# Redesigning a nanobody against a YdhG-like protein

The target was a YdhG-like domain-containing protein from Bacteroidota: MNYNKKITDYISKATDEQVALLEELRKLVHTSVENVKEELKWKMPVFNNGKDFAYLRFAKKHVTLGFYNIDRLSDPNNLLEGEGNTLRHVKINSLGENLKKQISQWLKEIT

The starting nanobody, numbered sequentially along the chain: DVQLQASGGGSVQAGGSLRLSCVASQNTSLFTLSGWYRQVPGSQRERVALIFDTVIILAGSVEGRFTISRDNAKNSIYLQMNNLKPEDSAVYYCRALSSGGYWGQGTQVTVSS

Structure prediction before any mutation:
């Protein structure tokens, strides 16, 4: 996995419980998509495989995983938030196996 | 009952090294997210190091000097402390976060100039 220290430093500022969620999501991105590069853009982690395809951030009450290039996303359980044609995101408080599978599928759909 | 036993503290002169150990009485999965914290009297307990899978997070004040590692076969995590400074003097606690959080009893580290 090609981890960037700037992203590790961003994640380190979260609460211990959020660190667990953020690092698990980071790993899921790298295991679901090939040739991932990490960049810090707009003060948050952005994932790139030739184009920006996802971002990760934390706030006081939740962790967010966002997706670019959303034309082919399916969302049967209405988990995605956002408006317009280019971005959707999901707010995450816990990461069970069903949500992991859904996120992995979304990452594969947009890449 | 899960117990975490921290050990390896002691007195050392500045520039010296110590290795702290933390052993869980059961179940290696406890240390999936785990780490070391330290506290001086009158201050808040502060994070020193975390480990999650292969990812290591170090406090800026110890980066380049301290290393955290995990040995699942021994139900243990370790903190290697090199180039110790007087400001590293504190009671060090290990913590396992994976199951709601368990704390070890502290081990004193004292660094004299």
């Amino acid at each position: 996995m090609n981890y960037n220290k700037k992203i590790t430093d961003y994640i380190s500022k979260a609460t211990d419980e959020q660190v667990a969620l953020l690092e698990e999501l980071r790993k899921l991105v790298h295991t679901s998509v090939e040739n991932v590069k990490e960049e810090l853009k707009w003060k948050m982690p952005v994932f790139n495989n030739g184009k920006d395809f996802a971002y990760l951030r934390f706030a006081k009450k939740h962790v967010t995983l966002g997706f670019y290039n959303i034309d082919r996303l399916s969302d049967p359980n209405n988990l995605l938030e956002g408006e317009g044609n280019t971005l959707r995101h999901v707010k995450i408080n816990s990461l069970g196996e069903n949500l992991k599978k859904q996120i992995s599928q979304w990452l594969k759909e947009i890449t | 009952d899960v117990q975490l036993q921290a050990s390896g503290g002691g007195s050392v002169q500045a520039g010296g090294s110590l290795r702290l150990s933390c052993v869980a009485s059961q179940n290696t999965s406890l240390f999936t997210l785990s780490g070391w914290y330290r506290q001086v009297p009158g201050s808040q307990r502060e994070r020193v190091a975390l480990i999650f899978d292969t990812v290591i997070i170090l406090a800026g004040s110890v980066e380049g000097r301290f290393t955290i590692s995990r040995d699942n076969a021994k139900n243990s995590i370790y903190l290697q402390m090199n180039n110790l400074k007087p400001e590293d003097s504190a009671v060090y606690y290990c913590r396992a976060l994976s199951s709601g959080g368990y704390w070890g009893q502290g081990t004193q580290v004292t660094v004299s100039s």

All structures and effects on binding described here were computed, not measured.

## Step 1: T to D at position 54

The binder's T54, in CDR2, had no steady contact with the target. With D there, the binder was predicted to bind worse than the starting design, which remained the working design. No reliable pose emerged, leaving the cause unclear.

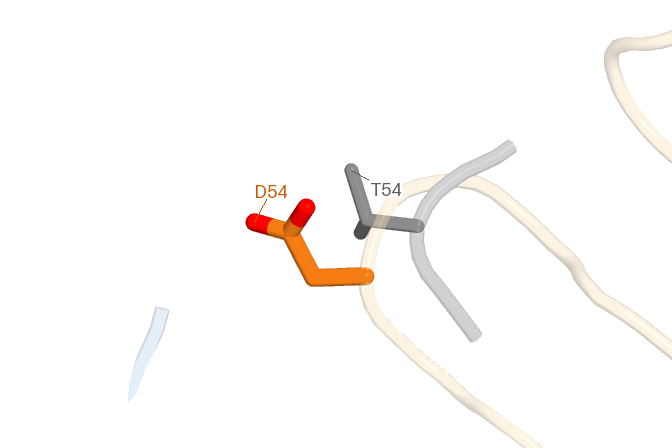
T to D at position 54, with no target residue near enough to draw; close-ups show old side chains in gray, new ones in orange and target residues in blue. Here and below, any dashes link polar atoms that lie close in one sampled model; the description keeps to bonds found in a majority of the models.

## Step 2: I to M at position 57

I57, also in CDR2, packed against the target's S12. The M variant was predicted to be a better binder and became the working design. M57 reached the target's T8, I11, S12, V19 and E23, probably because its long, flexible side chain could settle where branched I could not.

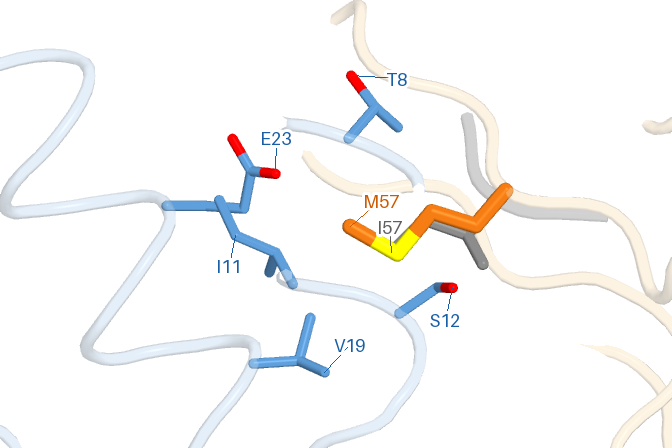
I to M at position 57, with target residues T8, I11, S12, V19 and E23.

## Step 3: L to Q at position 33 and L to Y at position 97

L33 in CDR1 rested on the target's A20, and L97 in CDR3 on its D16. With both replaced, the binder was expected to hold on far more loosely, and the pair was dropped. There was no trustworthy pose. Added polarity or bulk may have spoiled the packing, but neither change could be blamed individually.

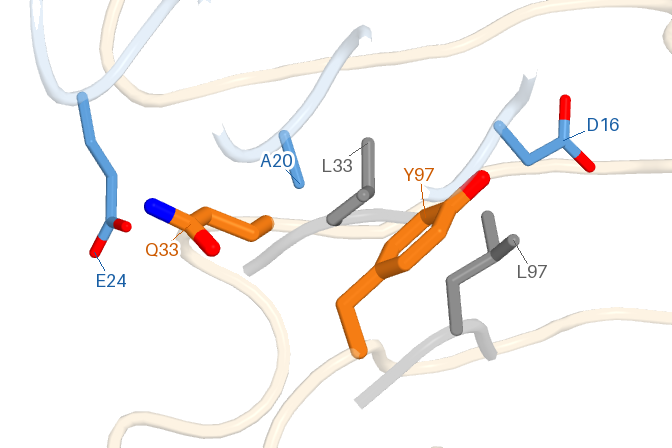
L to Q at position 33 and L to Y at position 97, with target residues D16, A20 and E24.

## Step 4: L to K at position 50 and V to H at position 55

In CDR2, L50 grazed the target's D16 and V19, while V55 packed against its Y3 and E23. Predicted binding went sharply down, so neither change was kept. The variant had no dependable pose, and either loss of a hydrophobic side chain could have been responsible.

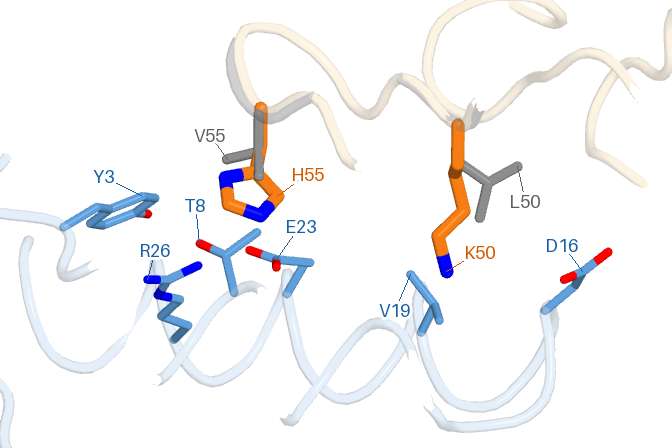
L to K at position 50 and V to H at position 55, laid onto the earlier pose, with target residues Y3, T8, D16, V19, E23 and R26.

## Step 5: L to K at position 50

This step changed only L50, with its light touch on the target's D16 and V19. The result was a large predicted loss in affinity, again without a reliable pose, and L stayed. K50 was therefore damaging by itself, perhaps because burying a charge beside V19 cost more than nearby D16 could repay.

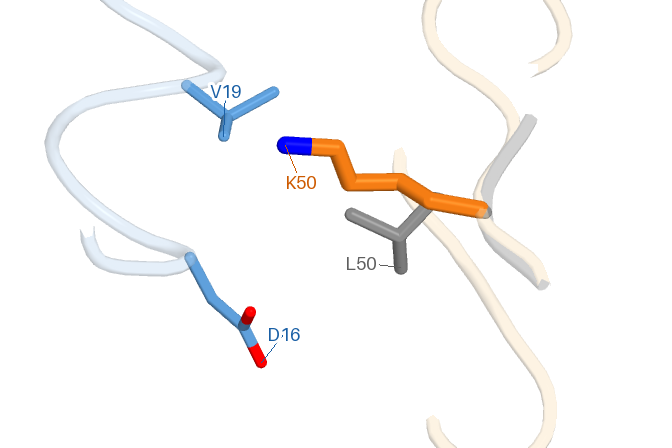
L to K at position 50, laid onto the earlier pose, with target residues D16 and V19.

## Step 6: M to L at position 57

M57 lay across the target's T8, I11, S12, V19 and E23. Carrying L instead, the binder was predicted to bind far worse, so M remained. No convincing pose was found. Since both branched residues, I and L, trailed M, shape and reach seemed to matter beyond hydrophobicity.

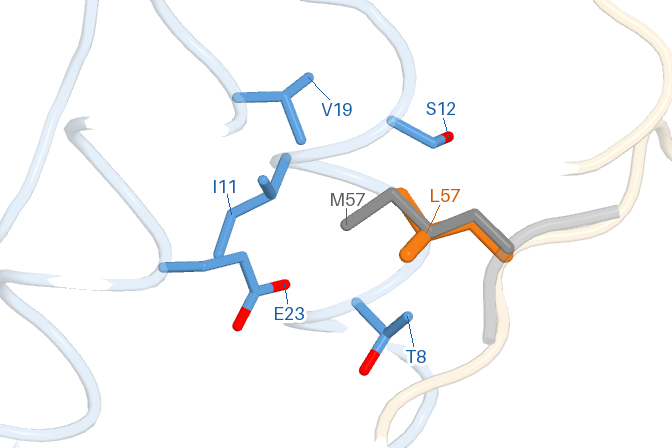
M to L at position 57, with target residues T8, I11, S12, V19 and E23.

## Step 7: T to P at position 32

T32 in CDR1 made no lasting target contact. The P variant was modelled as a far better binder and became the working design. P32 had no steady contact either, but the binder's F52 gained packing against the target's A20. The benefit was probably indirect, perhaps through a shift in loop shape.

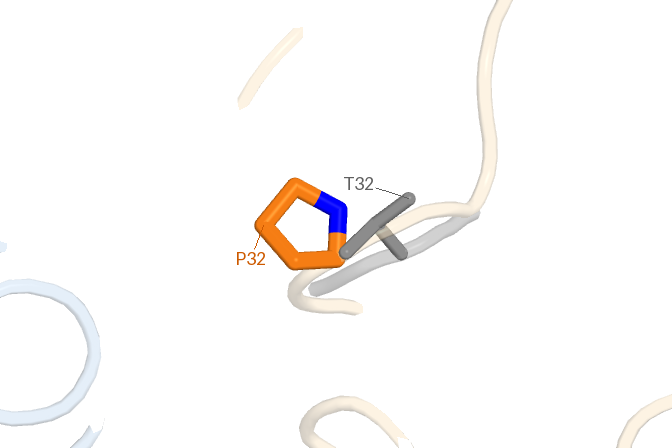
T to P at position 32, with no target residue close enough to show.

## Step 8: L to F at position 97

In the working design, L97 now packed against the target's E17. With F in its place, the binder was expected to bind more loosely, and L was retained. F97 packed on the target's D16 instead, suggesting that the larger ring fitted this acidic patch less comfortably.

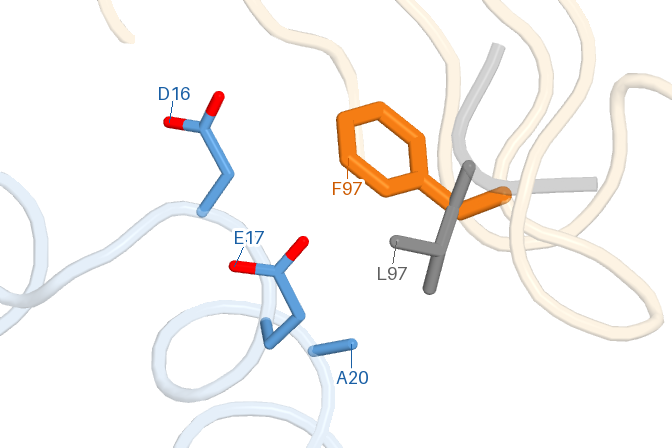
L to F at position 97, with target residues D16, E17 and A20.

## Step 9: L to R at position 33 and I to L at position 56

L33 sat against the target's D16 and A20, while I56 in CDR2 only brushed its T8. Predicted binding fell steeply, and the pair was discarded.

L56 still brushed T8, and R33 formed a salt bridge with the target's E24. However, the binder's D53 lost its bridge to K27 and sat near the like-charged E24, while its L50 came off V19 and its F52 off E24. One new bridge apparently could not offset this disruption, though the two changes were not separated.

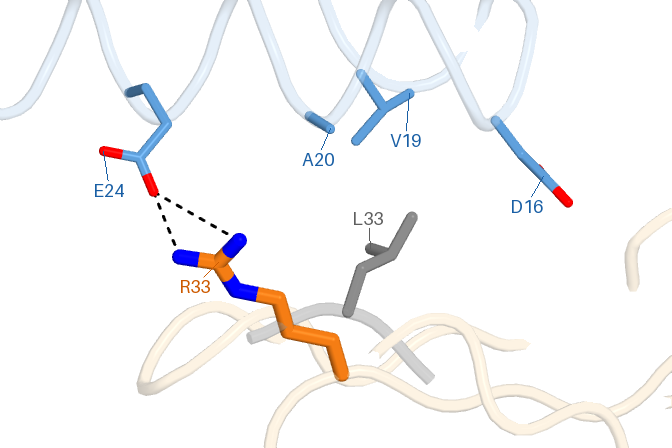
L to R at position 33, with target residues D16, V19, A20 and E24.

## Step 10: F to L at position 52

F52 in CDR2 covered the target's A20, E23 and E24. The L variant showed essentially no change in predicted affinity, and the working design kept F. L52 packed against V19 and E23, while the binder's L50 lost its packing on V19. A smaller hydrophobic residue seemed able to stand in for the ring.

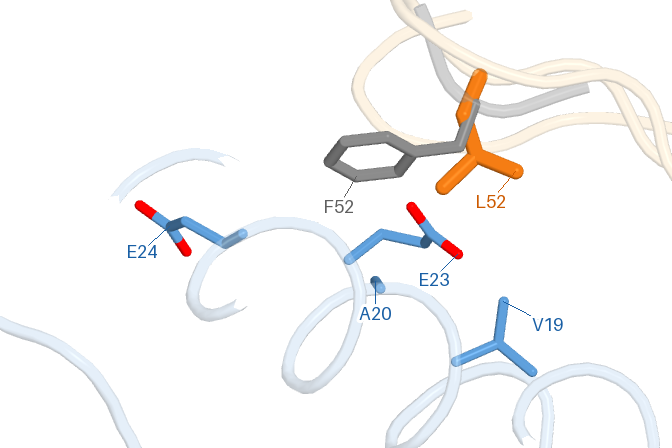
F to L at position 52, with target residues V19, A20, E23 and E24.

## Step 11: L to K at position 33 and V to W at position 55

L33 contacted the target's D16 and A20, and V55 its Y3 and E23. Carrying both changes, the binder was predicted to bind far worse, and neither was kept. No reliable pose emerged to show whether the charge, the bulk or both were the problem.

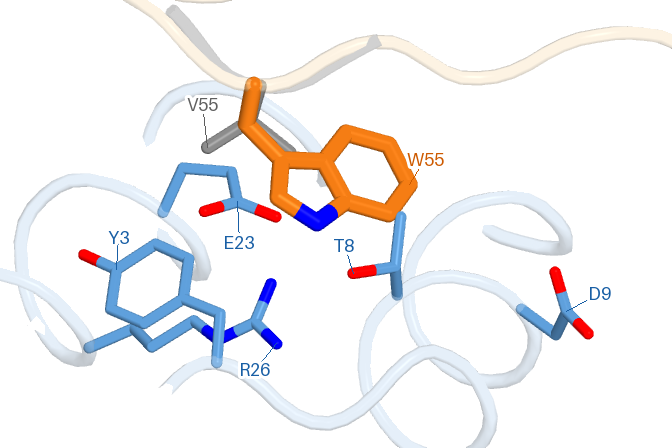
V to W at position 55, laid onto the earlier pose, with target residues Y3, T8, D9, E23 and R26.

## Step 12: I to A at position 56

I56 only skimmed the target's T8. The A variant was computed to be a worse binder, so I stayed. A56 still skimmed T8, but the binder lost packing from F52 to A20, V55 to E23 and M57 to T8. I56 probably helped hold its neighbors in place.

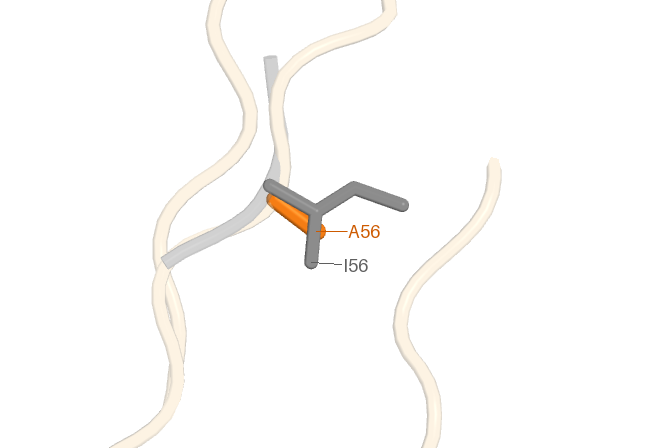
I to A at position 56, with no target residue near enough to draw.

## Step 13: V to T at position 55 and R to K at position 95

V55 packed on the target's Y3 and E23, while R95 in CDR3 formed salt bridges with its D16 and E17. With both swapped, the binder was expected to bind far more loosely, and the pair was rejected.

T55 made only glancing contact with Y3, T8, E23 and R26, and K95 merely grazed D16. T is more polar than V, and K lacks the broad charged group that lets R span two acids, so either could have contributed.

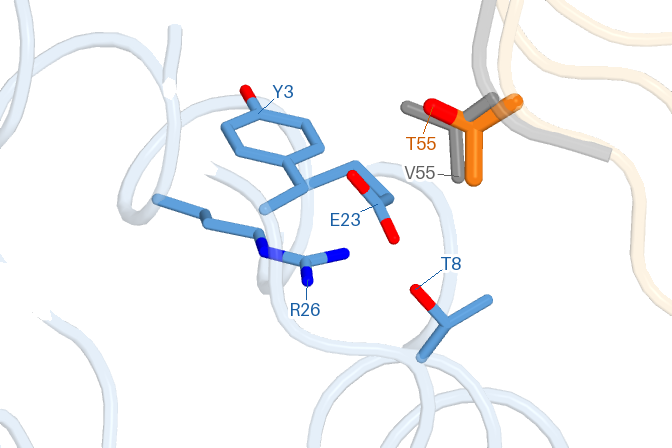
V to T at position 55, with target residues Y3, T8, E23 and R26.

## Step 14: L to S at position 30 and P to K at position 32

Neither L30 nor P32, both in CDR1, touched the target steadily. Predicted binding went up, and both changes entered the working design. S30 had no steady contact, while K32 lightly touched the target's A20 and E24. A positive charge near E24 may have helped, but such faint contacts explained little, and neither change was tested alone.

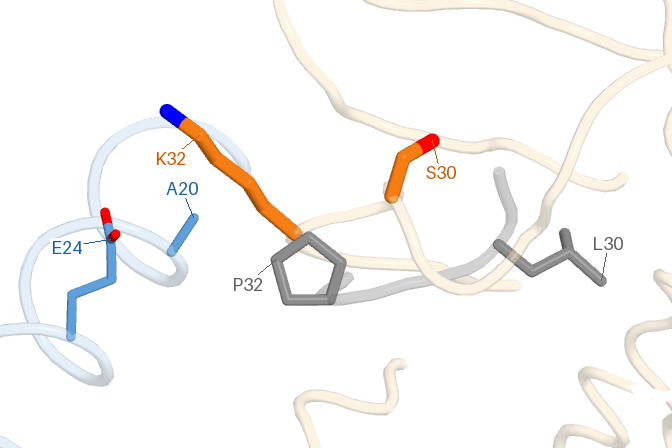
L to S at position 30 and P to K at position 32, with target residues A20 and E24.

## Step 15: F to N at position 52

F52 still packed against the target's A20, E23 and E24. N brought a predicted loss in affinity and was not adopted. It just grazed E23, and although the binder's T54 gained packing on Y3, its D53 lost the bridge to K27. Since L had been tolerated, this position likely needed a nonpolar surface.

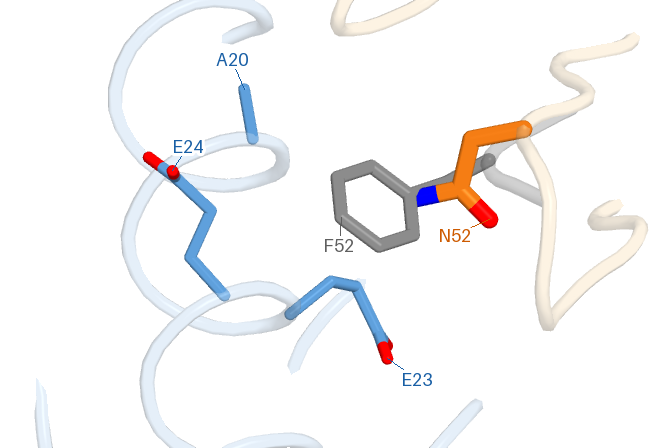
F to N at position 52, with target residues A20, E23 and E24.

## Step 16: L to Y at position 33

L33 now packed against the target's D16 and V19. Carrying Y, the binder was predicted to bind far worse, so L stayed. There was no dependable pose, but the result fitted a snug site unsuited to larger or more polar side chains.

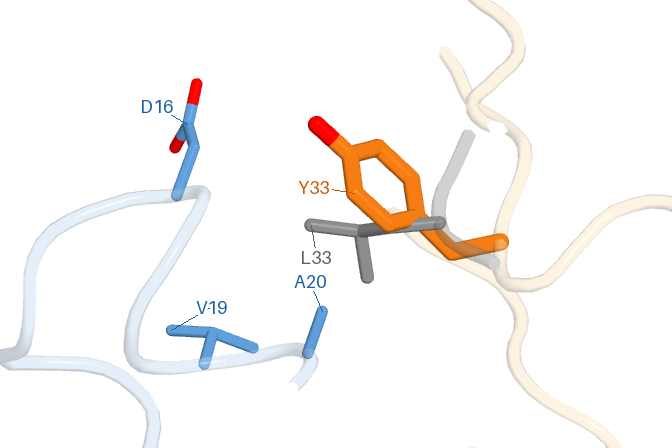
L to Y at position 33, with target residues D16, V19 and A20.

## The final design

The best design came from step 14 and differed from the start by S30, K32 and M57. It was predicted to bind far better than the starting nanobody, with a confidently modelled interface.

Its sequence: DVQLQASGGGSVQAGGSLRLSCVASQNTSSFKLSGWYRQVPGSQRERVALIFDTVIMLAGSVEGRFTISRDNAKNSIYLQMNNLKPEDSAVYYCRALSSGGYWGQGTQVTVSS

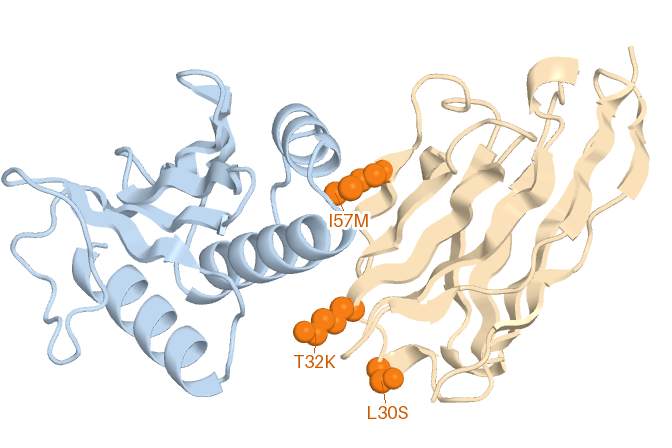
The final complex, with the target in pale blue, the binder in pale orange and side chains that differ from the start as orange spheres.

## What this target wants

The predictions favored hydrophobic packing against the target's helical surface around V19, A20 and E23. On the binder, that meant flexible M at 57, L at 33 and 50, and F or L at 52, apparently supported by I56. V55 covered the target's Y3 and E23, though it was never changed alone, and L suited position 97 better than F.

Polar contacts completed the modelled interface. The target's D16 took a hydrogen bond from the binder's Y37 and salt bridges from its R47 and R95. R47 also bonded to the target backbone at S12 and A14, and R95 reached E17. The binder's D53 and E63 paired with the target's K27 and K5. Most of these positions were never varied.

The predictions argued against K at 50, N at 52, D at 54, A at 56 and branched residues at 57, and every variant that replaced L33 fared far worse. Despite the target's acidic surface, added positive charge appeared in an improved design only at the fringe, at position 32, where CDR1 had room for change.